Student: How does a binder grip a site where oily side chains lie among charges and exposed backbone groups? That is the problem posed by this target, a bacterial cupin fold metalloprotein of the WbuC family.

The target sequence: MPQNPVQIHSDLLDQVVKEARASERRRMNFNFHQLEDPANRMLNAIEPESYIRPHRHLEPPRDEAFFVLRGKGVVVLFKDDGSVEHVCRLDLETEHFGTDIPAGWYHTIVSLQSGSVFYEVKAGPYEPAKAKEFASWAPGDNTPEAAVYLDQLKKIISEFD

The starting minibinder: SEDLEELLSLAEQGEALVAKRDALEEEDEEIREEKIDLIEQAADLVSKANDEVKASGGSEESWDKWVAYKKIKIKMSSDFEFEDDV

The predicted pose of the binder on its target:
Amino acid sequence: MPQNPVQIHSDLLDQVVKEARASERRRMNFNFHQLEDPANRMLNAIEPESYIRPHRHLEPPRDEAFFVLRGKGVVVLFKDDGSVEHVCRLDLETEHFGTDIPAGWYHTIVSLQSGSVFYEVKAGPYEPAKAKEFASWAPGDNTPEAAVYLDQLKKIISEFD
Amino acid sequence: SEDLEELLSLAEQGEALVAKRDALEEEDEEIREEKIDLIEQAADLVSKANDEVKASGGSEESWDKWVAYKKIKIKMSSDFEFEDDV
Repeated sequence: MPQNPVQIHSDLLDQVVKEARASERRRMNFNFHQLEDPANRMLNAIEPESYIRPHRHLEPPRDEAFFVLRGKGVVVLFKDDGSVEHVCRLDLETEHFGTDIPAGWYHTIVSLQSGSVFYEVKAGPYEPAKAKEFASWAPGDNTPEAAVYLDQLKKIISEFD
Repeated sequence: SEDLEELLSLAEQGEALVAKRDALEEEDEEIREEKIDLIEQAADLVSKANDEVKASGGSEESWDKWVAYKKIKIKMSSDFEFEDDV
């Protein structure tokens, strides 16, 4: 018997945003998938001060896509040396709806507006030990350097076009 | 000679340090595997809480449970240095 569909409606987004704002890391995900599913599908509510360490998915390679449902943000793709190669804006007001990210890119997502929500899909199944390969040139979570780096990244984003 | 014996002693001490490092690395890997197992079990519990939110249409009780479980799982993931989102 297949599972019931879940409506992605503003009430669901509001709740995930509420929890993102209440969390120390200032973001919250809500998963539609089970861990063993071949496709991971989730909501990510991301506040502007939330630092997501640049990372890539190589074991195994995992393609992924982000779509903006509310607010705006940017998917940033990096060269291996840490320089920014692509700035992929996500903004409903400019009709930039989504970004399709082939496996192999170091990337992050930066929220540019409080209350932003993104829909993410990537290949599964979920494997916590292999989920992300973090970029060595980016500061770790919960370090003073992370806030500084995020601010620097936002400046690069604002000047990238 | 005395210098040769000293050199052999230094080499033997070096070999002992390598063996000690290798043993510590093996123990570290075992702990990592245990942390992976704990995270997978925690993720299963959160997945069940997700199911309850979906099944109830987002009842307050289901959200309260989900929040409580997610908070603990997020802290575990951070402490273990594993990824849990995005």

Tutor: It has to cover nonpolar surface while giving buried polar groups a partner. Every structure here, and the effect of every swap, is computed rather than measured.

Student: The first round swaps binder Asp84 to Leu, removing a salt bridge between its tail and target Arg25. Does that cost any binding?

Tutor: Yes, predicted binding drops, so the starting design remains the current lead. The variant cannot be placed reliably, but the position may prefer a polar side chain.

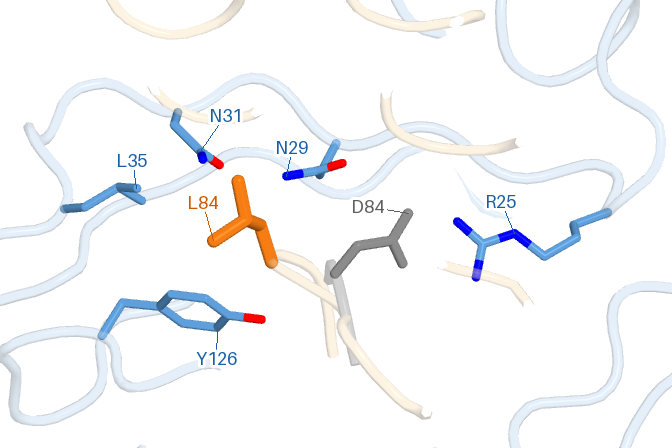
Asp84 to Leu near target Arg25, Asn29 and Asn31, with the old side chain gray, the new one orange and target residues blue. These views use one predicted model apiece and draw its polar contacts as dashes; the discussion ignores those that don't recur across predictions.

Student: Lys54, on binder helix 2, touches target Val6 and Phe30 and hydrogen-bonds to the Phe32 backbone. Does Lys54 to Gly enhance binding?

Tutor: No, it sharply reduces predicted binding, leaving no trustworthy pose. Glycine offers no side chain for those contacts and may also weaken the helix.

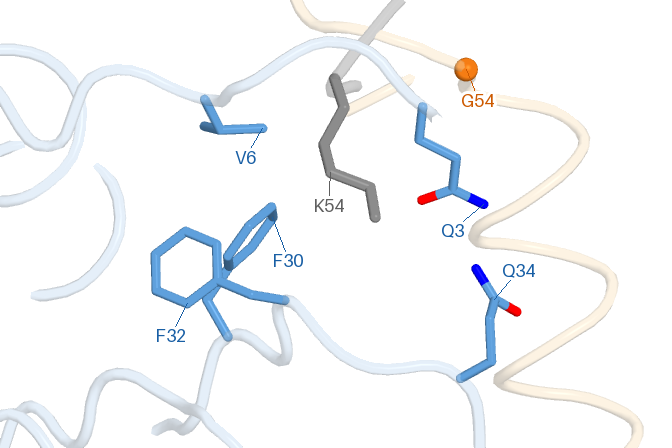
Lys54 to Gly, laid onto the earlier pose, near target Val6, Phe30 and Phe32.

Student: Ile74, on binder helix 3, rests against target Arg25 and Met28. How does Ile74 to Val stack up against the current lead?

Tutor: Roughly level in the prediction, so Ile stays. Valine reaches both partners, suggesting that the extra carbon adds little.

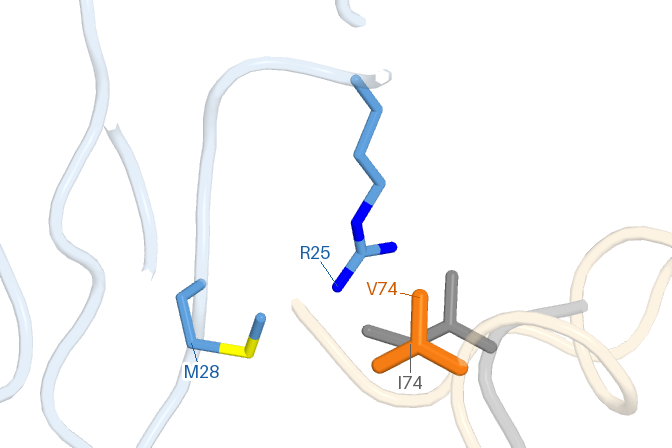
Ile74 to Val beside target Arg25 and Met28.

Student: Binder Asn50, in helix 2, hydrogen-bonds to the backbone of target Asn31. Does Asn50 to Arg tighten or loosen the modelled complex?

Tutor: Neither, and Asn stays. Arginine keeps that bond and adds contacts with target Phe30, His33 and Gln34. Losses elsewhere, including binder Asp85's salt bridge to target Arg27, may offset them.

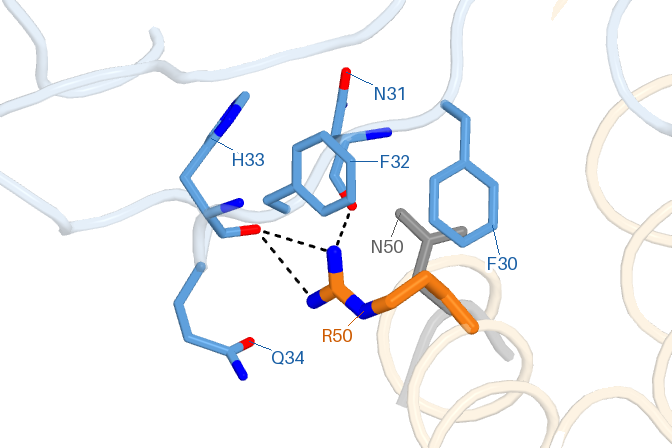
Asn50 to Arg with target Phe30, Asn31, His33 and Gln34.

Student: In the binder's tail, Phe82 touches target Ala129, while Glu83 bonds to target Tyr126 and Lys132. Do Phe82 to Gln and Glu83 to Ser together cost anything?

Tutor: Yes, predicted binding falls, and neither is kept. Gln82 meets target Pro128, and Ser83 hydrogen-bonds to Lys132 in place of a salt bridge. Losing the ring, the charge or both could be responsible.

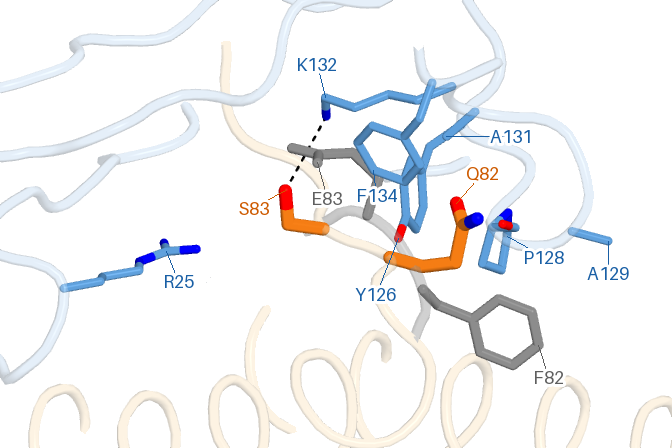
Phe82 to Gln and Glu83 to Ser near target Pro128, Ala129 and Lys132.

Student: Does Glu83 to Gln alone, removing the charge that pairs with target Lys132, enhance binding?

Tutor: No, predicted binding is essentially unaltered, so Glu stays. Glutamine hydrogen-bonds to target Lys132 and Asp141 and touches Phe134, so neutral contacts can apparently replace that salt bridge.

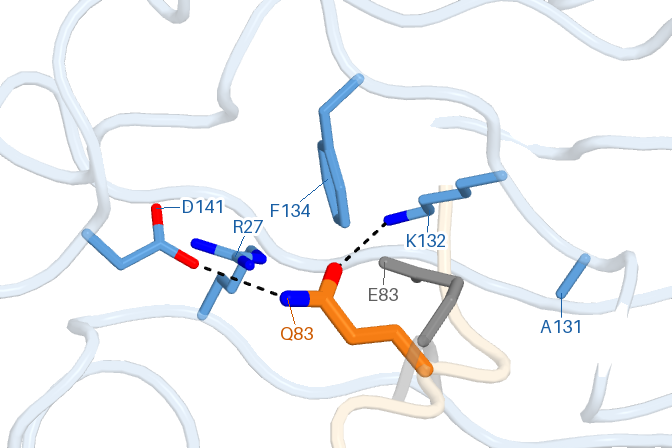
Glu83 to Gln with target Lys132, Phe134 and Asp141.

Student: Binder Glu40, in helix 2, lies against target Pro128, and Ile74 against target Arg25 and Met28. How does Glu40 to Asp with Ile74 to Met compare with the current lead?

Tutor: Behind it in predicted binding, so both are dropped. Each keeps its partners, and the contacts don't explain the decline.

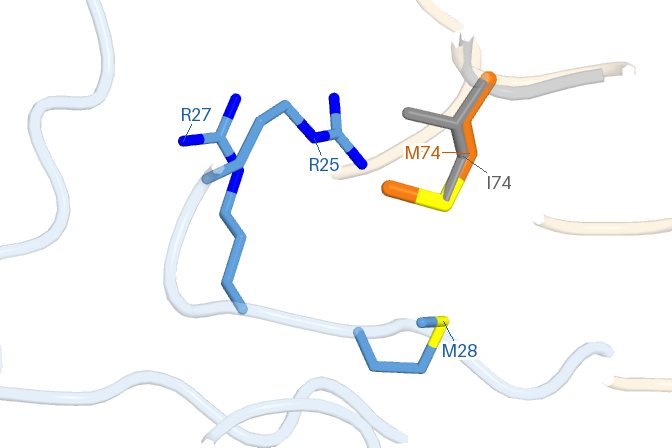
Ile74 to Met near target Arg25, Arg27 and Met28.

Student: On binder helix 3, Trp63 covers target Leu12, Gln15 and Phe30, and Val67 touches target Glu19. Do Trp63 to Met and Val67 to Arg tighten or loosen things?

Tutor: They loosen the modelled complex and are set aside. The pose is uncertain. Losing the broad aromatic ring is a plausible cause, though the arginine could matter too.

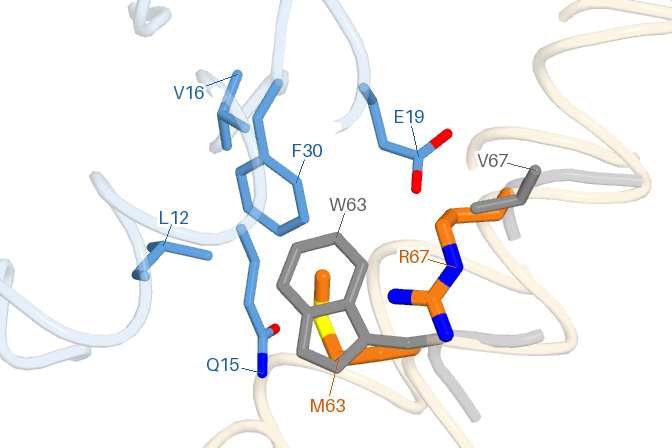
Trp63 to Met and Val67 to Arg near target Leu12, Gln15, Glu19 and Phe30.

Student: Binder Glu40 meets target Pro128, and Ser47, on the same helix, hydrogen-bonds to target Gln34. Is there a cost to Glu40 to Leu with Ser47 to Gln?

Tutor: No, predicted binding gains greatly, and this becomes the current lead. Leu40 sits on Pro128 and Gln47 lies against Gln34. Binder Asp84 also trades target Arg25 for hydrogen bonds to Asn29 and Asn31. Leucine probably suits proline's nonpolar ring, and glutamine reaches farther than serine, but neither swap can be credited alone.

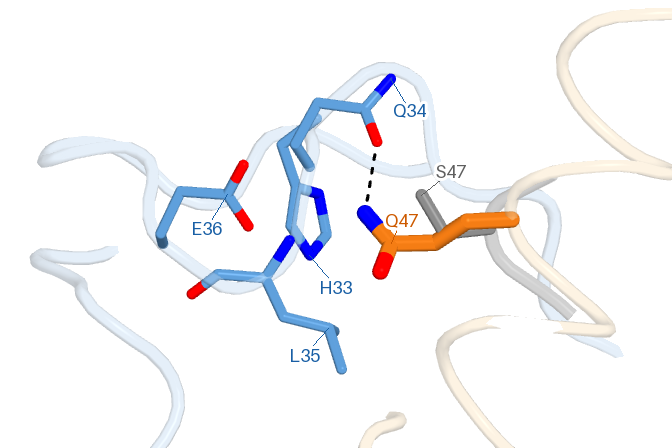
Ser47 to Gln beside target Gln34 and Leu35.

Student: Binder Asn50 now touches target Phe30 as well as bonding to the Asn31 backbone. Does Asn50 to Ser enhance binding?

Tutor: No, computed binding stays about the same, and Asn remains. Serine keeps only the Phe30 contact, while binder Gln47 picks up a bond to the Asn31 backbone, perhaps compensating.

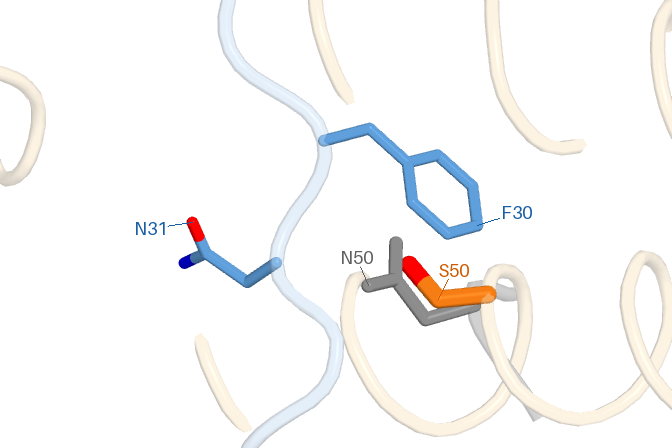
Asn50 to Ser with target Phe30 and Asn31.

Student: Binder Phe82 now rests on target Pro128 and Ala129, its backbone bonded to Tyr126. Where does Phe82 to Met stand against the current lead?

Tutor: Ahead in the prediction, so it takes over. Those contacts persist, while binder Gln47 gains a bond to the target's Leu35 backbone and binder Lys54 settles against target Phe32. Flexible methionine may let the whole binder seat better.

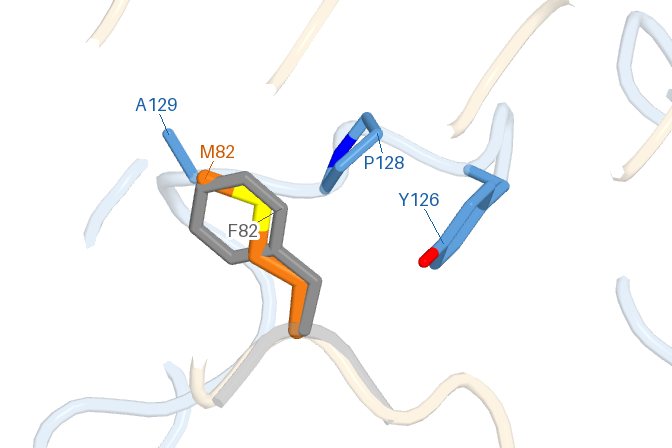
Phe82 to Met with target Tyr126, Pro128 and Ala129.

Student: Binder Lys54 contacts target Val6, Phe30 and Phe32, while binder Asp84 bonds to target Asn29 and Asn31 and touches Tyr126. Do Lys54 to Val and Asp84 to Trp tighten or loosen the complex?

Tutor: They loosen it greatly in the model, and both are discarded. Val54 retains Val6 and Phe30 but loses Phe32, backbone bond included. Trp84 moves to target His55, His57, Ala129 and Phe134. Lost hydrogen bonds at either position could explain the drop.

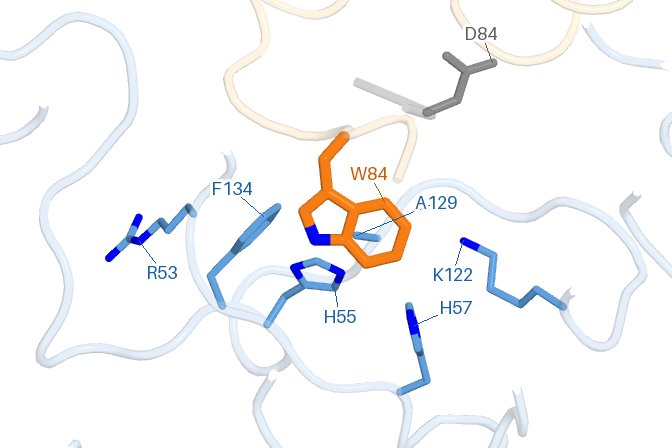
Asp84 to Trp, with the old binder laid onto the new pose, near target His55, His57 and Phe134.

Student: Glu81, in the binder's tail, only grazes target Arg53 and Phe134. Does Glu81 to Gly cost anything?

Tutor: No, predicted binding holds, though Glu stays. Glycine just brushes Phe134, and this side chain probably contributes little.

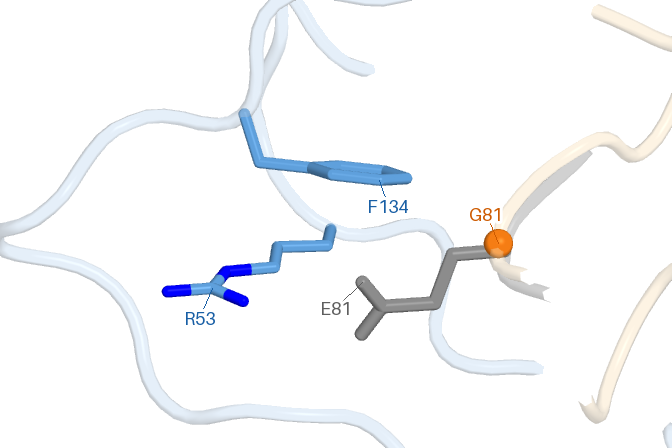
Glu81 to Gly near target Arg53 and Phe134.

Student: Does Asp84 to Gln, at the binder's contact with target Asn29, Asn31 and Tyr126, enhance binding?

Tutor: No, it reduces predicted binding, so Asp stays. Glutamine keeps Asn31 and Tyr126 but exchanges Asn29 for target His33. Binder Asp85 and Val86 also lose a salt bridge to target Lys132 and a hydrogen bond to target Asn44, respectively. Polarity alone seems insufficient: aspartate's length or charge may position the tail.

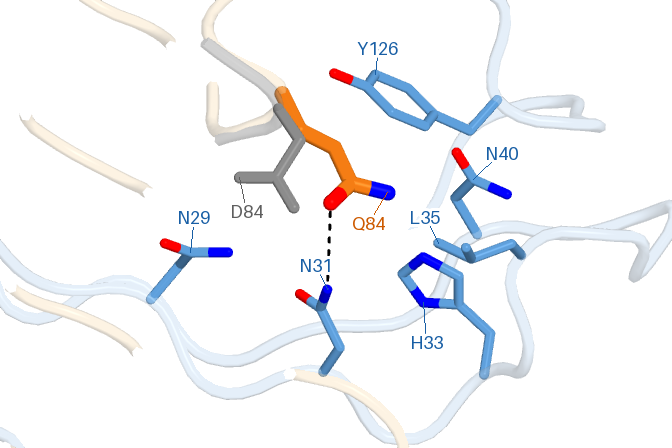
Asp84 to Gln with target Asn29, Asn31, His33 and Tyr126.

Student: Binder Gln47 bonds to target Gln34 and the Leu35 backbone, and Asp84 to target Asn29 and Asn31. How does Gln47 to Ser with Asp84 to Tyr stack up?

Tutor: Far behind the current lead in predicted binding. Ser47 keeps just the Gln34 bond, Tyr84 shifts to target Ile52 and Phe134, and binder Met82 loses target Tyr126 and Ala129. The bulky ring may displace the tail, although serine could share the blame.

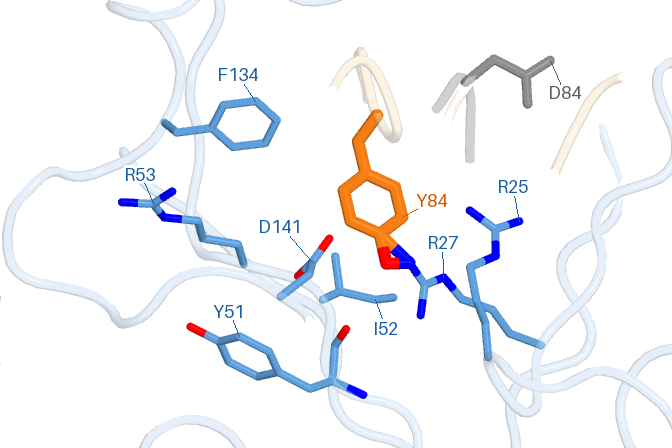
Asp84 to Tyr, with the old binder laid onto the new pose, near target Ile52 and Phe134.

Student: Which design comes out best overall?

Tutor: The one carrying Glu40 to Leu, Ser47 to Gln and Phe82 to Met. It is predicted to bind far better than the start, with a confidently modelled interface.

Its sequence: SEDLEELLSLAEQGEALVAKRDALEEEDEEIREEKIDLILQAADLVQKANDEVKASGGSEESWDKWVAYKKIKIKMSSDFEMEDDV

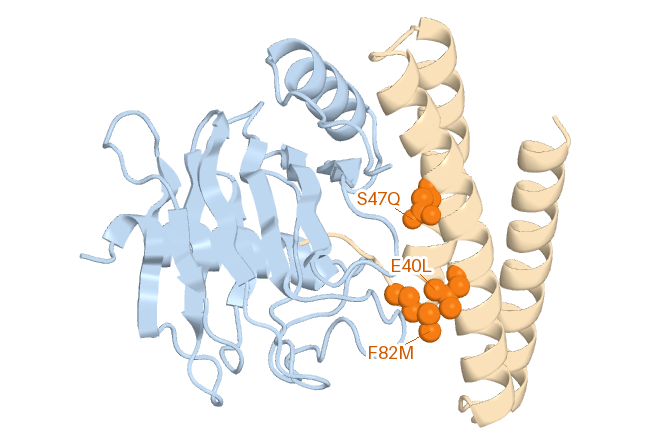
The final complex, with the target pale blue, the binder pale orange and side chains that differ from the start as orange spheres.

Student: So what does this target want from a binder?

Tutor: The predictions favor nonpolar side chains around target Pro128, supplied by binder Leu40 and Met82, together with Gln47 reaching target Gln34 and Leu35. Around target Phe30, they favor keeping binder Lys54, which both packs and hydrogen-bonds, and probably Trp63.

In the binder's tail they favor a short, acidic Asp84 facing target Asn29 and Asn31. Binder positions 50, 81 and 83 tolerate the single swaps tried, and 74 accepts valine. The predictions argue against glycine at 54, leucine or glutamine at 84 and, less certainly because those swaps came in pairs, large aromatic rings at 84.